Designing a nanobody against a DUF4440 domain-containing protein

The target was a DUF4440 domain-containing protein from Gammaproteobacteria.

Target sequence: MEIFKELKELEESLWIETTRFDHTYMNNILDPDFFEFGRSGKIYSRSEVLSHEYQEILAKIPLENFKVHNISHSVKQVTYISEVGKEKLRANRNSIWILKRNKWLLKFHQGTPCF

Starting nanobody, numbered sequentially along the chain: EVQLVESGGGLVQPGGSLRLSCAASGFNFSGYFMSWVRQAPGKGLEWIGVIGLLGTTDYNPSLKSLVTISRDNSKNTLYLQMNSLRAEDTATYYCARAEYFRSSVKGLGMAIWGQGTTVTVSS

A model of the two together, with the target as the first chain:
């Protein structure tokens, strides 16, 4: 239960403007080797994600159909459906979180448009 | 400098209510889990609960019906609402910055703590 609540809070923080565009916060939560497959099909590096300029996300919170999949003690996969913007654009989401020194870091994120 | 300052303690009658505040400064408050802990006279530390970045809470099961933790990230302030107070709730109450969403005092790690505010429940 605690791990579920923790990962849900951490994942949701990626969709809230005040945390998502806080460079110090994001720098501390992203694994050194983090990368992302964006919903557009483009690959984004850690540095590109950290350098994104502020913009409204308007994400639906809480994240729909949020699930934590146990891979190992130190590796969890989360899946959910995101809905963002005034147009309510939807995507299937997948994140890999890894436990390092008793702290969860985001290792990988992927979005795929859903219809 | 990281600081946490509790306030709102005082004398309250049994059955009464009290709201404690914790003012945070010197760090990005919205980026941390926050916790309340108390210590009754002559007793050890007792974890009350934790609140996540977005307001998700988890509570000590024995206190869950008596307390509500909230936060206002725009004011860098953590709150503890206590209701139906009893004499055994007399304690010094501390807020703490938590590194993890954990349900124990040890789960706070080397967390930053306030000086505490004293609540006395007495008729």
């Amino acid at each position: 239960m605690e791990i579920f609540k923790e990962l849900k809070e951490l994942e949701e923080s990626l969709w809230i403007e005040t945390t998502r565009f806080d460079h110090t916060y994001m720098n501390n939560i992203l694994d050194p080797d983090f990368f992302e497959f964006g919903r557009s099909g483009k690959i984004y590096s850690r540095s590109e994600v950290l350098s994104h300029e502020y913009q409204e996300i308007l994400a639906k919170i809480p994240l729909e159909n949020f699930k934590v999949h146990n891979i190992s003690h130190s590796v969890k996969q989360v899946t959910y459906i995101s809905e963002v913007g005034k147009e309510k654009l939807r995507a299937n989401r997948n994140s890999i979180w890894i436990l390092k020194r008793n702290k969860w870091l985001l290792k990988f994120h992927q979005g795929t448009p859903c219809f | 400098e990281v600081q946490l300052v509790e306030s709102g303690g005082g004398l309250v009658q049994p059955g009464g209510s009290l709201r404690l505040s914790c003012a945070a400064s010197g760090f990005n408050f919205s980026g941390y889990f926050m916790s309340w802990v108390r210590q009754a006279p002559g007793k050890g530390l007792e974890w009350i609960g934790v609140i996540g970045l977005l307001g998700t809470t988890d509570y000590n099961p024995s206190l869950k019906s008596l307390v509500t933790i909230s936060r206002d990230n725009s004011k860098n302030t953590l709150y503890l609402q206590m209701n139906s107070l009893r004499a055994e709730d007399t304690a010094t109450y501390y807020c703490a910055r938590a590194e993890y969403f954990r349900s124990s005092v040890k789960g706070l790690g080397m967390a930053i703590w306030g000086q505490g505010t004293t609540v006395t429940v007495s008729s």

All structures and binding effects described here were predicted by computation, and none was measured.

The first design combined T57Q in the binder's CDR2 with S103D in CDR3. Neither old residue had assignable contacts, because the starting nanobody could not be placed reliably on the target. The pair underperformed the start in silico. Its placement was also uncertain, and the start remained the running best.

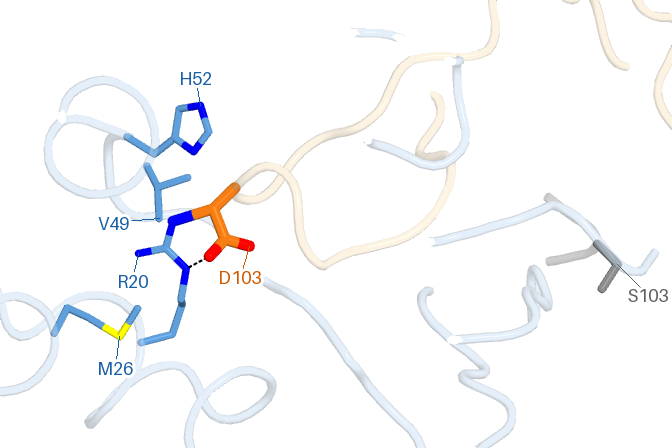
S103D near target Arg20, Met26, Val49 and His52, with the old binder overlaid on the new pose (old side chain gray, new orange, target residues blue). Dashes in these pictures mark polar contacts in a single prediction; the text goes by what most predictions agree on, which may be fewer bonds.

Next came L53R in CDR2 with S103H, again at positions without known partners. These replacements were predicted to destabilize the complex. No dependable pose emerged to explain why.

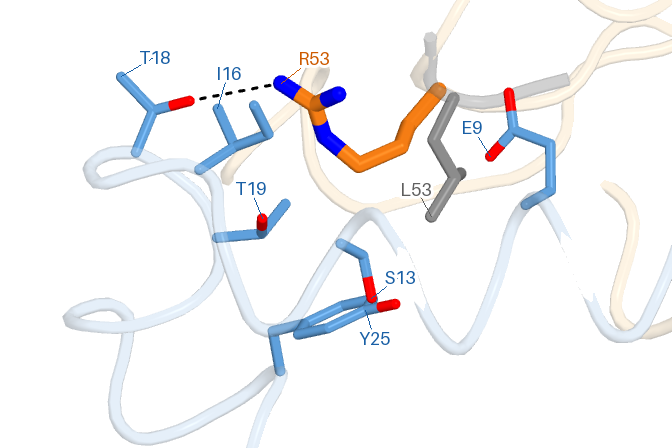
L53R beside target Glu9, Ser13, Ile16 and Tyr25.

N28H exchanged a CDR1 amide of unknown contacts for an imidazole ring. Predicted stability was about the same. The binding mode stayed unresolved, and binder Asn28 was kept.

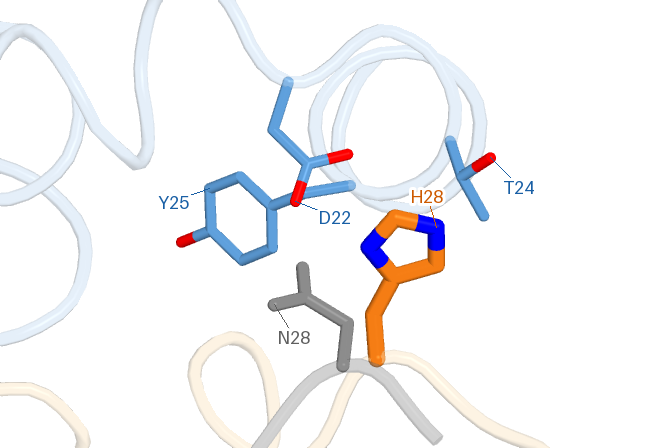
N28H near target Asp22, Thr24 and Tyr25.

G31H in CDR1 and G55I in CDR2 replaced glycines that had no established contacts. In silico, this design underperformed. Bulky side chains may have restricted the loops, but there was no trustworthy pose to check.

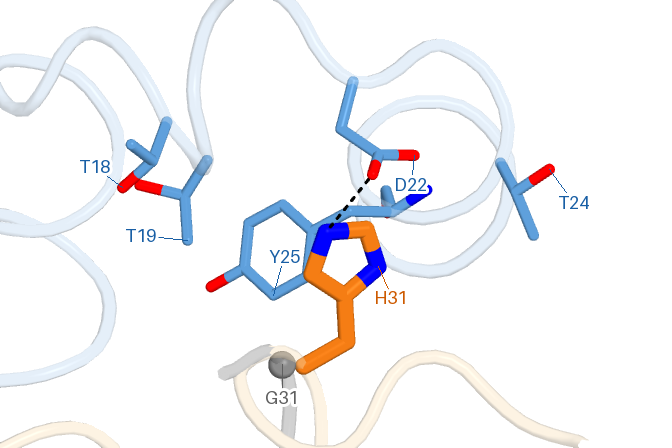
G31H with target Thr18, Thr19, Asp22 and Tyr25.

L53I and L54P changed adjacent CDR2 leucines whose partners were still undefined. The prediction was a less stable complex, again without a settled placement. Beta branching and proline both limit backbone shape, which may not have suited this loop.

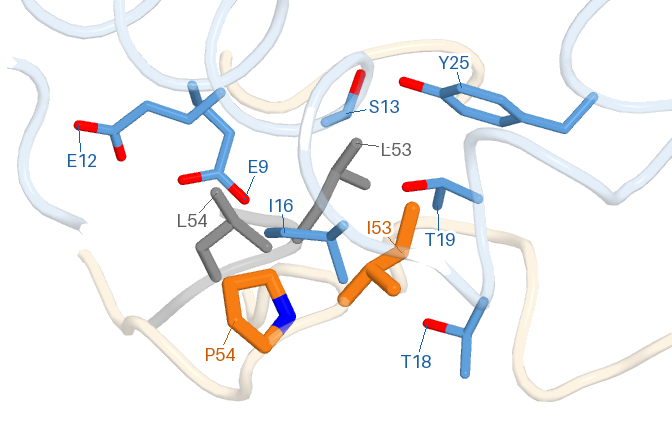
L53I and L54P near target Glu9, Glu12, Ile16 and Tyr25.

Also in CDR2, G52N and D58Q put amides in place of a glycine and an acid, neither with assignable contacts. The start outperformed this pair in silico. Uncertain placement left the cause open.

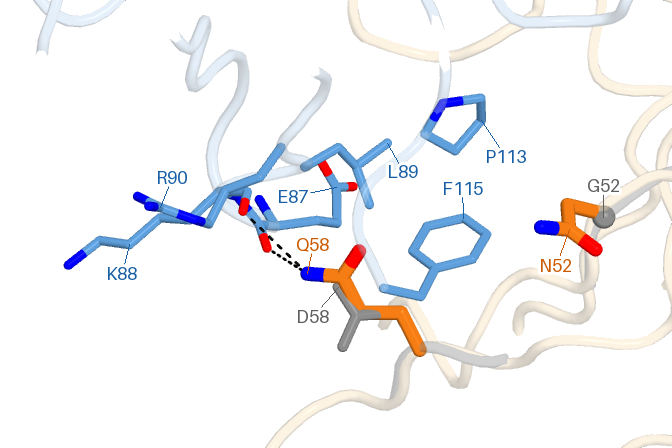
G52N and D58Q near target Glu87, Lys88, Arg90 and Phe115, with the old binder overlaid on the new pose.

S103R replaced a small CDR3 residue of unknown contacts with a long, positive one. It was predicted to stabilize the complex and became the running best. The binder now had a definable interface around target Lys5, Glu6 and Glu9. Arg103 itself held no consistent contact, so direct interactions did not explain the gain.

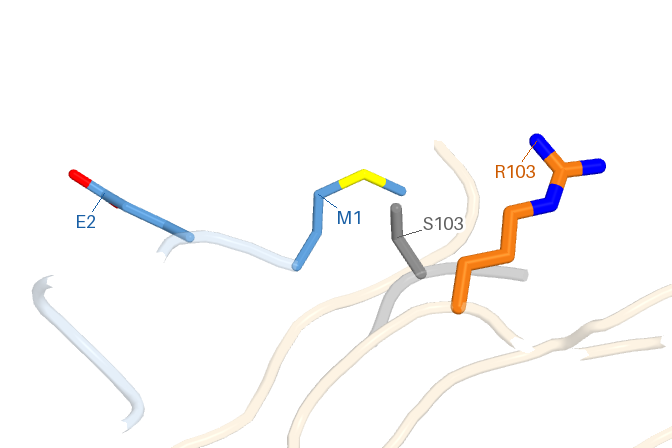
S103R near target Met1 and Glu2.

On that background came L53R and D58V. Binder Leu53 had rested against target Tyr25 and hydrogen bonded through its backbone to Glu9, while binder Asp58 formed a salt bridge with target Lys5. The design underperformed badly in silico and lost its defined pose. Putting charge against an aromatic ring, removing the salt bridge, or both could have been responsible.

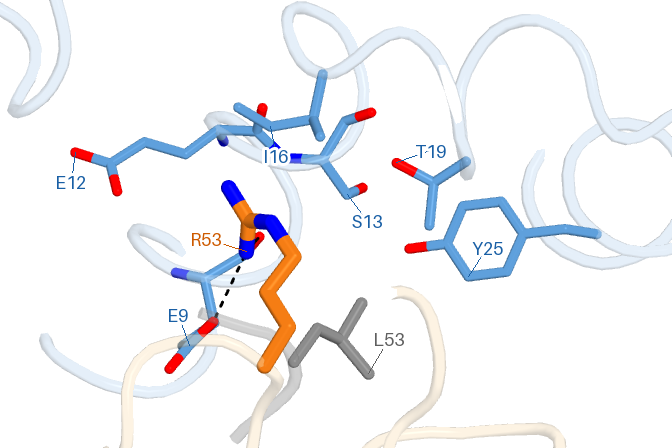
L53R among target Glu9, Glu12, Ile16 and Tyr25.

L54Y was paired with R103V. Binder Leu54 had lain against target Glu9, Glu12 and Ile16, its backbone bonded to Glu9, whereas Arg103 lacked a regular partner. A large destabilization was predicted, and the placement became unreliable. Tyrosine may have fitted the leucine's site poorly, but the design also removed the previously helpful arginine.

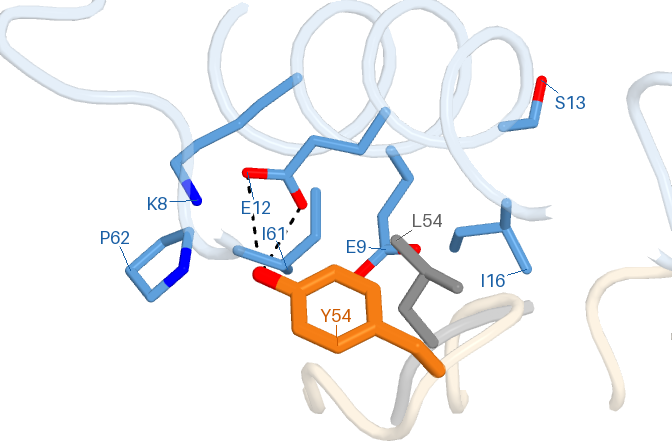
L54Y beside target Glu9, Glu12, Ser13 and Ile16.

F33Y added a hydroxyl to a CDR1 ring that touched target Leu10. This alone was predicted to destabilize the complex severely, leaving no dependable pose. A polar group was probably costly to bury beside that hydrophobic side chain.

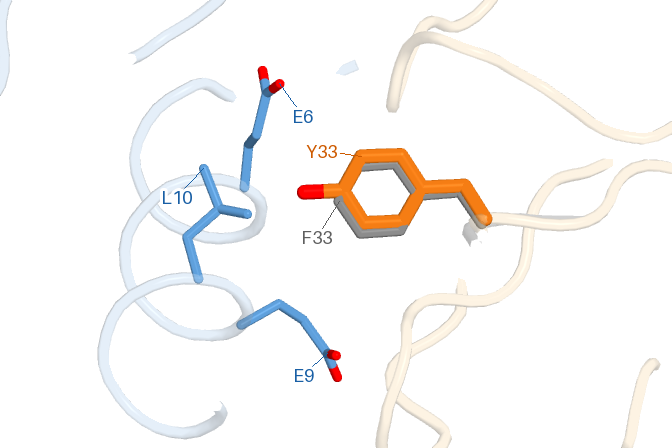
F33Y near target Glu6, Glu9 and Leu10, with the variant overlaid on the earlier pose.

Another design combined L54N with R102I. Binder Leu54 had covered target Glu9, Glu12 and Ile16, and Arg102 in CDR3 had a salt bridge to target Glu6 and a hydrogen bond to target Asn102. The running best far outperformed it in silico. No new contacts could be trusted, and either lost nonpolar packing or lost charge pairing might explain the drop.

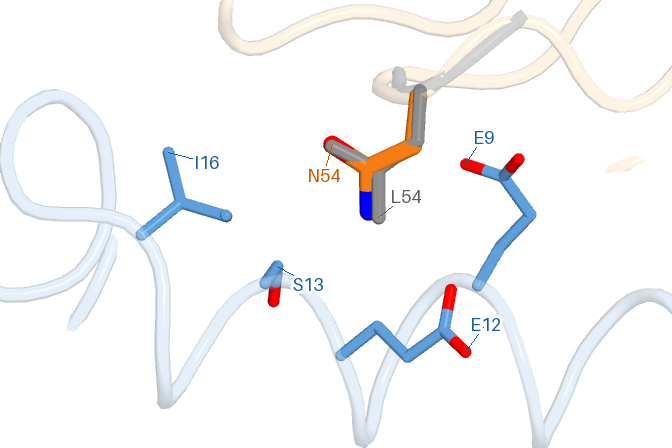
L54N near target Glu9, Glu12 and Ile16, with the variant overlaid on the earlier pose.

F101N put a small amide where a CDR3 ring had leaned on target Lys5 and Glu6. The computed complex was far less stable, and its pose became uncertain. In this setting, the ring apparently supplied packing that asparagine could not replace.

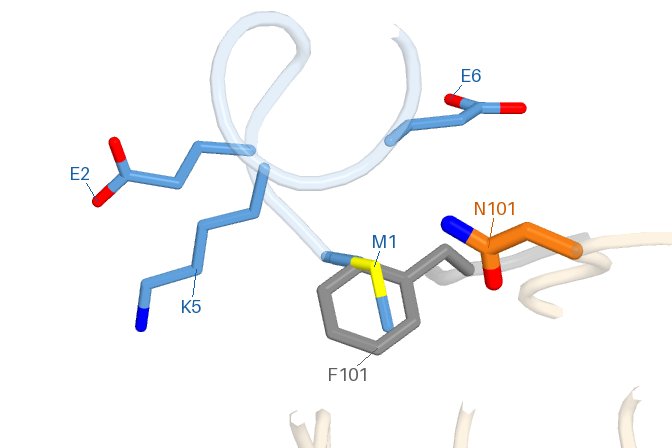
F101N with target Met1, Glu2, Lys5 and Glu6.

F101Y kept a ring at that contact with target Lys5 and Glu6, while L108V shortened a CDR3 residue with no regular partner. This design underperformed by a wide margin in silico and could not be placed reliably. The hydroxyl may have interfered, or Leu108 may have supported the loop.

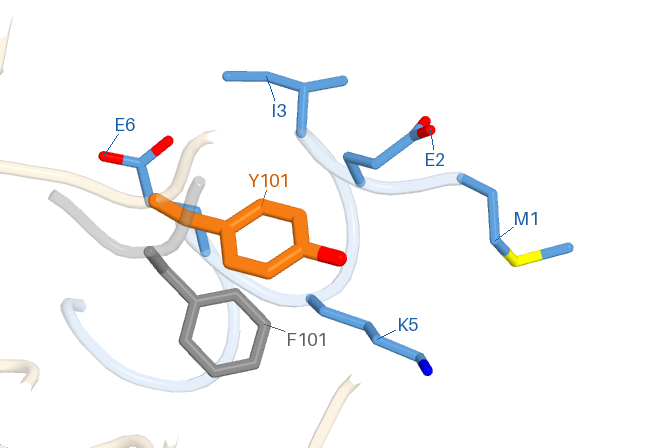
F101Y beside target Met1, Ile3, Lys5 and Glu6.

G31A and T56S followed. Binder Gly31 had only grazed target Tyr25, and binder Thr56 had touched target Lys5 and Glu9, hydrogen bonding to the latter. Together the replacements were predicted to stabilize the complex greatly, and both were carried forward. Ala31 now sat against Tyr25, while Ser56 kept the bonds to Glu9. New hydrogen bonds joined binder Asn28 to the backbone of target Thr18, and the binder's Gly55 backbone to Glu9, although the Asp58 salt bridge was lost. The added methyl and a better seated CDR2 could both have contributed.

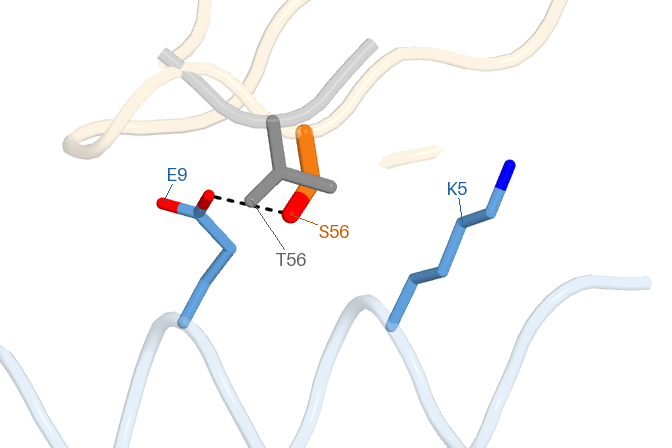
T56S beside target Lys5 and Glu9.

Y100P was then combined with F101N in CDR3. Binder Tyr100 had contacted target Asn102, and Phe101 had lain against target Lys5 and Glu6. The pair outperformed the running best in silico and took its place. In a shifted pose, Pro100 met target Tyr25, and Asn101 nestled among target Leu10, Ile29, Lys103 and Trp104, hydrogen bonding to target Asn28 and Trp104. Binder Asp58 and Arg103 also bonded to the backbone of target Met1. Since F101N alone had fared so poorly, proline or the intervening G31A and T56S probably helped the amide reach polar partners.

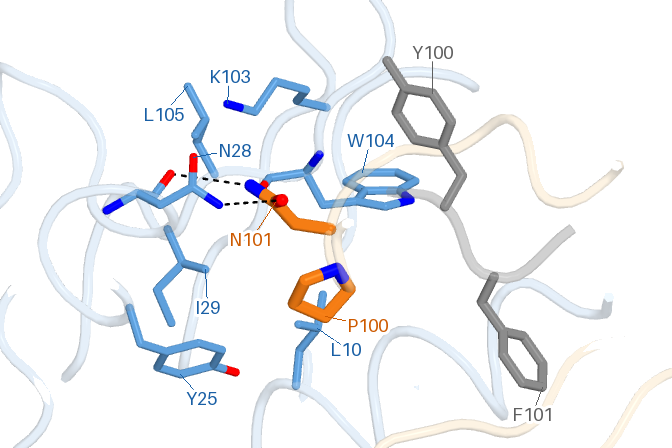
Y100P and F101N among target Leu10, Tyr25, Asn28 and Trp104, with the old binder overlaid on the new pose.

L54R and S56F altered the binder leucine lying against target Glu9, Glu12 and Ile16, and the serine bonded to Glu9. Predicted stability was essentially unchanged, and neither was kept. Arg54 gained a salt bridge to Glu12 but left Ile16. Phe56 spread across target Glu2, Lys5, Glu6 and Glu9 without serine's side-chain hydrogen bond, and binder Thr57 and Asp58 lost hydrogen bonds too. Gains and losses plausibly cancelled.

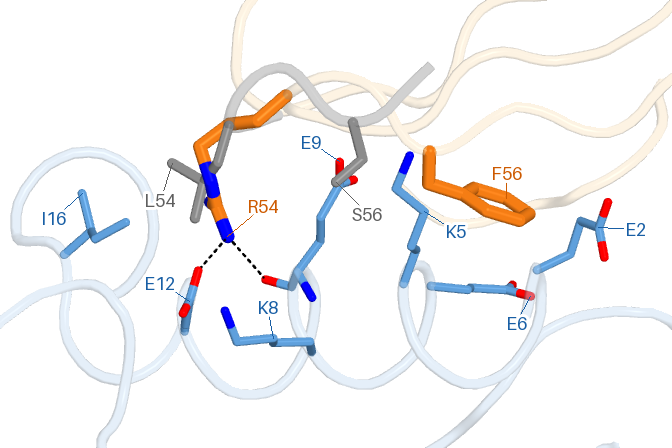
L54R and S56F along target Glu2, Lys5, Glu9, Glu12 and Ile16.

N28T came with P100G. Binder Asn28 had hydrogen bonded to target Asp22 and the Thr18 backbone, while Pro100 rested on target Tyr25. These replacements were predicted to destabilize the complex. The pose moved, with Thr28 only brushing target Thr24 and Tyr25, and Gly100 scarcely reaching target Asn102 and Lys103. Binder Leu53 and Leu54 slipped off Tyr25 and Ile16, respectively. Lost CDR1 bonds and a looser CDR3 were both plausible causes.

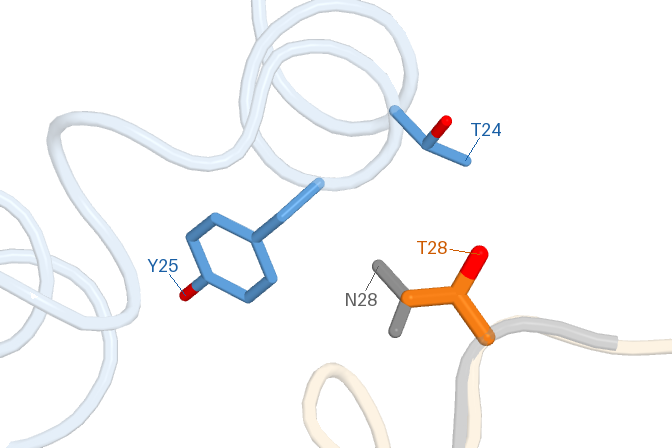
N28T near target Thr24 and Tyr25, with the old binder overlaid on the new pose.

M110L and A111D changed CDR3 residues that had no persistent target contact. The design outperformed the running best in silico, and both were kept. Neither new residue engaged the target consistently, suggesting an indirect effect on loop shape. Binder Phe33 gained contact with target Glu6, and binder Ser104 formed a backbone hydrogen bond with target Met1. Meanwhile, Pro100 left target Tyr25, and Asn101 left target Leu10 and traded a hydrogen bond to target Asn28 for packing.

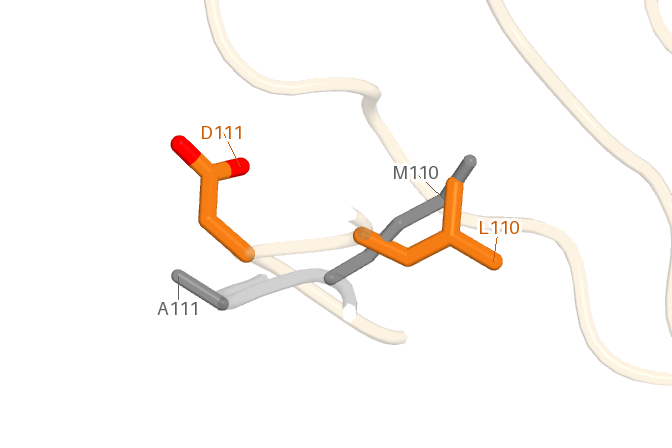
M110L and A111D, with no target residue close enough to draw.

That design was the overall best. Carrying G31A, T56S, Y100P, F101N, S103R, M110L and A111D, it far outperformed the start in silico and had a confidently modelled interface.

Final sequence: EVQLVESGGGLVQPGGSLRLSCAASGFNFSAYFMSWVRQAPGKGLEWIGVIGLLGSTDYNPSLKSLVTISRDNSKNTLYLQMNSLRAEDTATYYCARAEPNRRSVKGLGLDIWGQGTTVTVSS

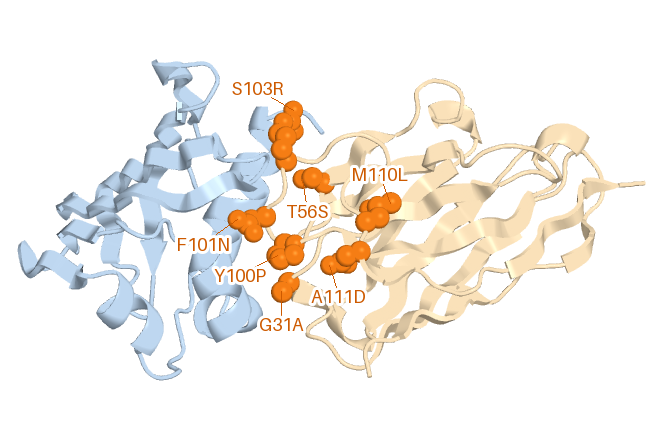
The whole final complex, with the target pale blue, the binder pale orange and side chains that differ from the start as orange spheres.

The predictions favored a binder whose CDR2 backbone, from Leu53 to Ser56, hydrogen bonded to target Glu9. Leucines at 53 and 54 covered target Tyr25 and Ile16, a small hydroxyl side chain at 56 added to the hold on Glu9, and binder Thr57 and Asp58 reached target Lys5 and Met1. In CDR1, they favored polar Asn28 and Ser30 at the target's Thr18 and Asp22 patch, a small nonpolar Ala31 against Tyr25, and an unsubstituted phenyl ring at 33.

In CDR3, the favored combination was Pro100 with Asn101, which bonded to the backbone of target Asn28 and Trp104, plus a long positive side chain at 103. Arg103 ultimately formed a salt bridge with target Glu6 and lay against Trp104, while the neighboring Ser104 backbone held target Met1 and Glu6. Binder Leu110 and Asp111 appeared, as a pair, to help indirectly.

The clearest things to avoid, by these predictions, were F33Y and F101N without its accompanying replacements. Every design that replaced binder Leu53 also underperformed, as did those with proline, tyrosine or asparagine at 54, though each carried a second replacement that could share the blame.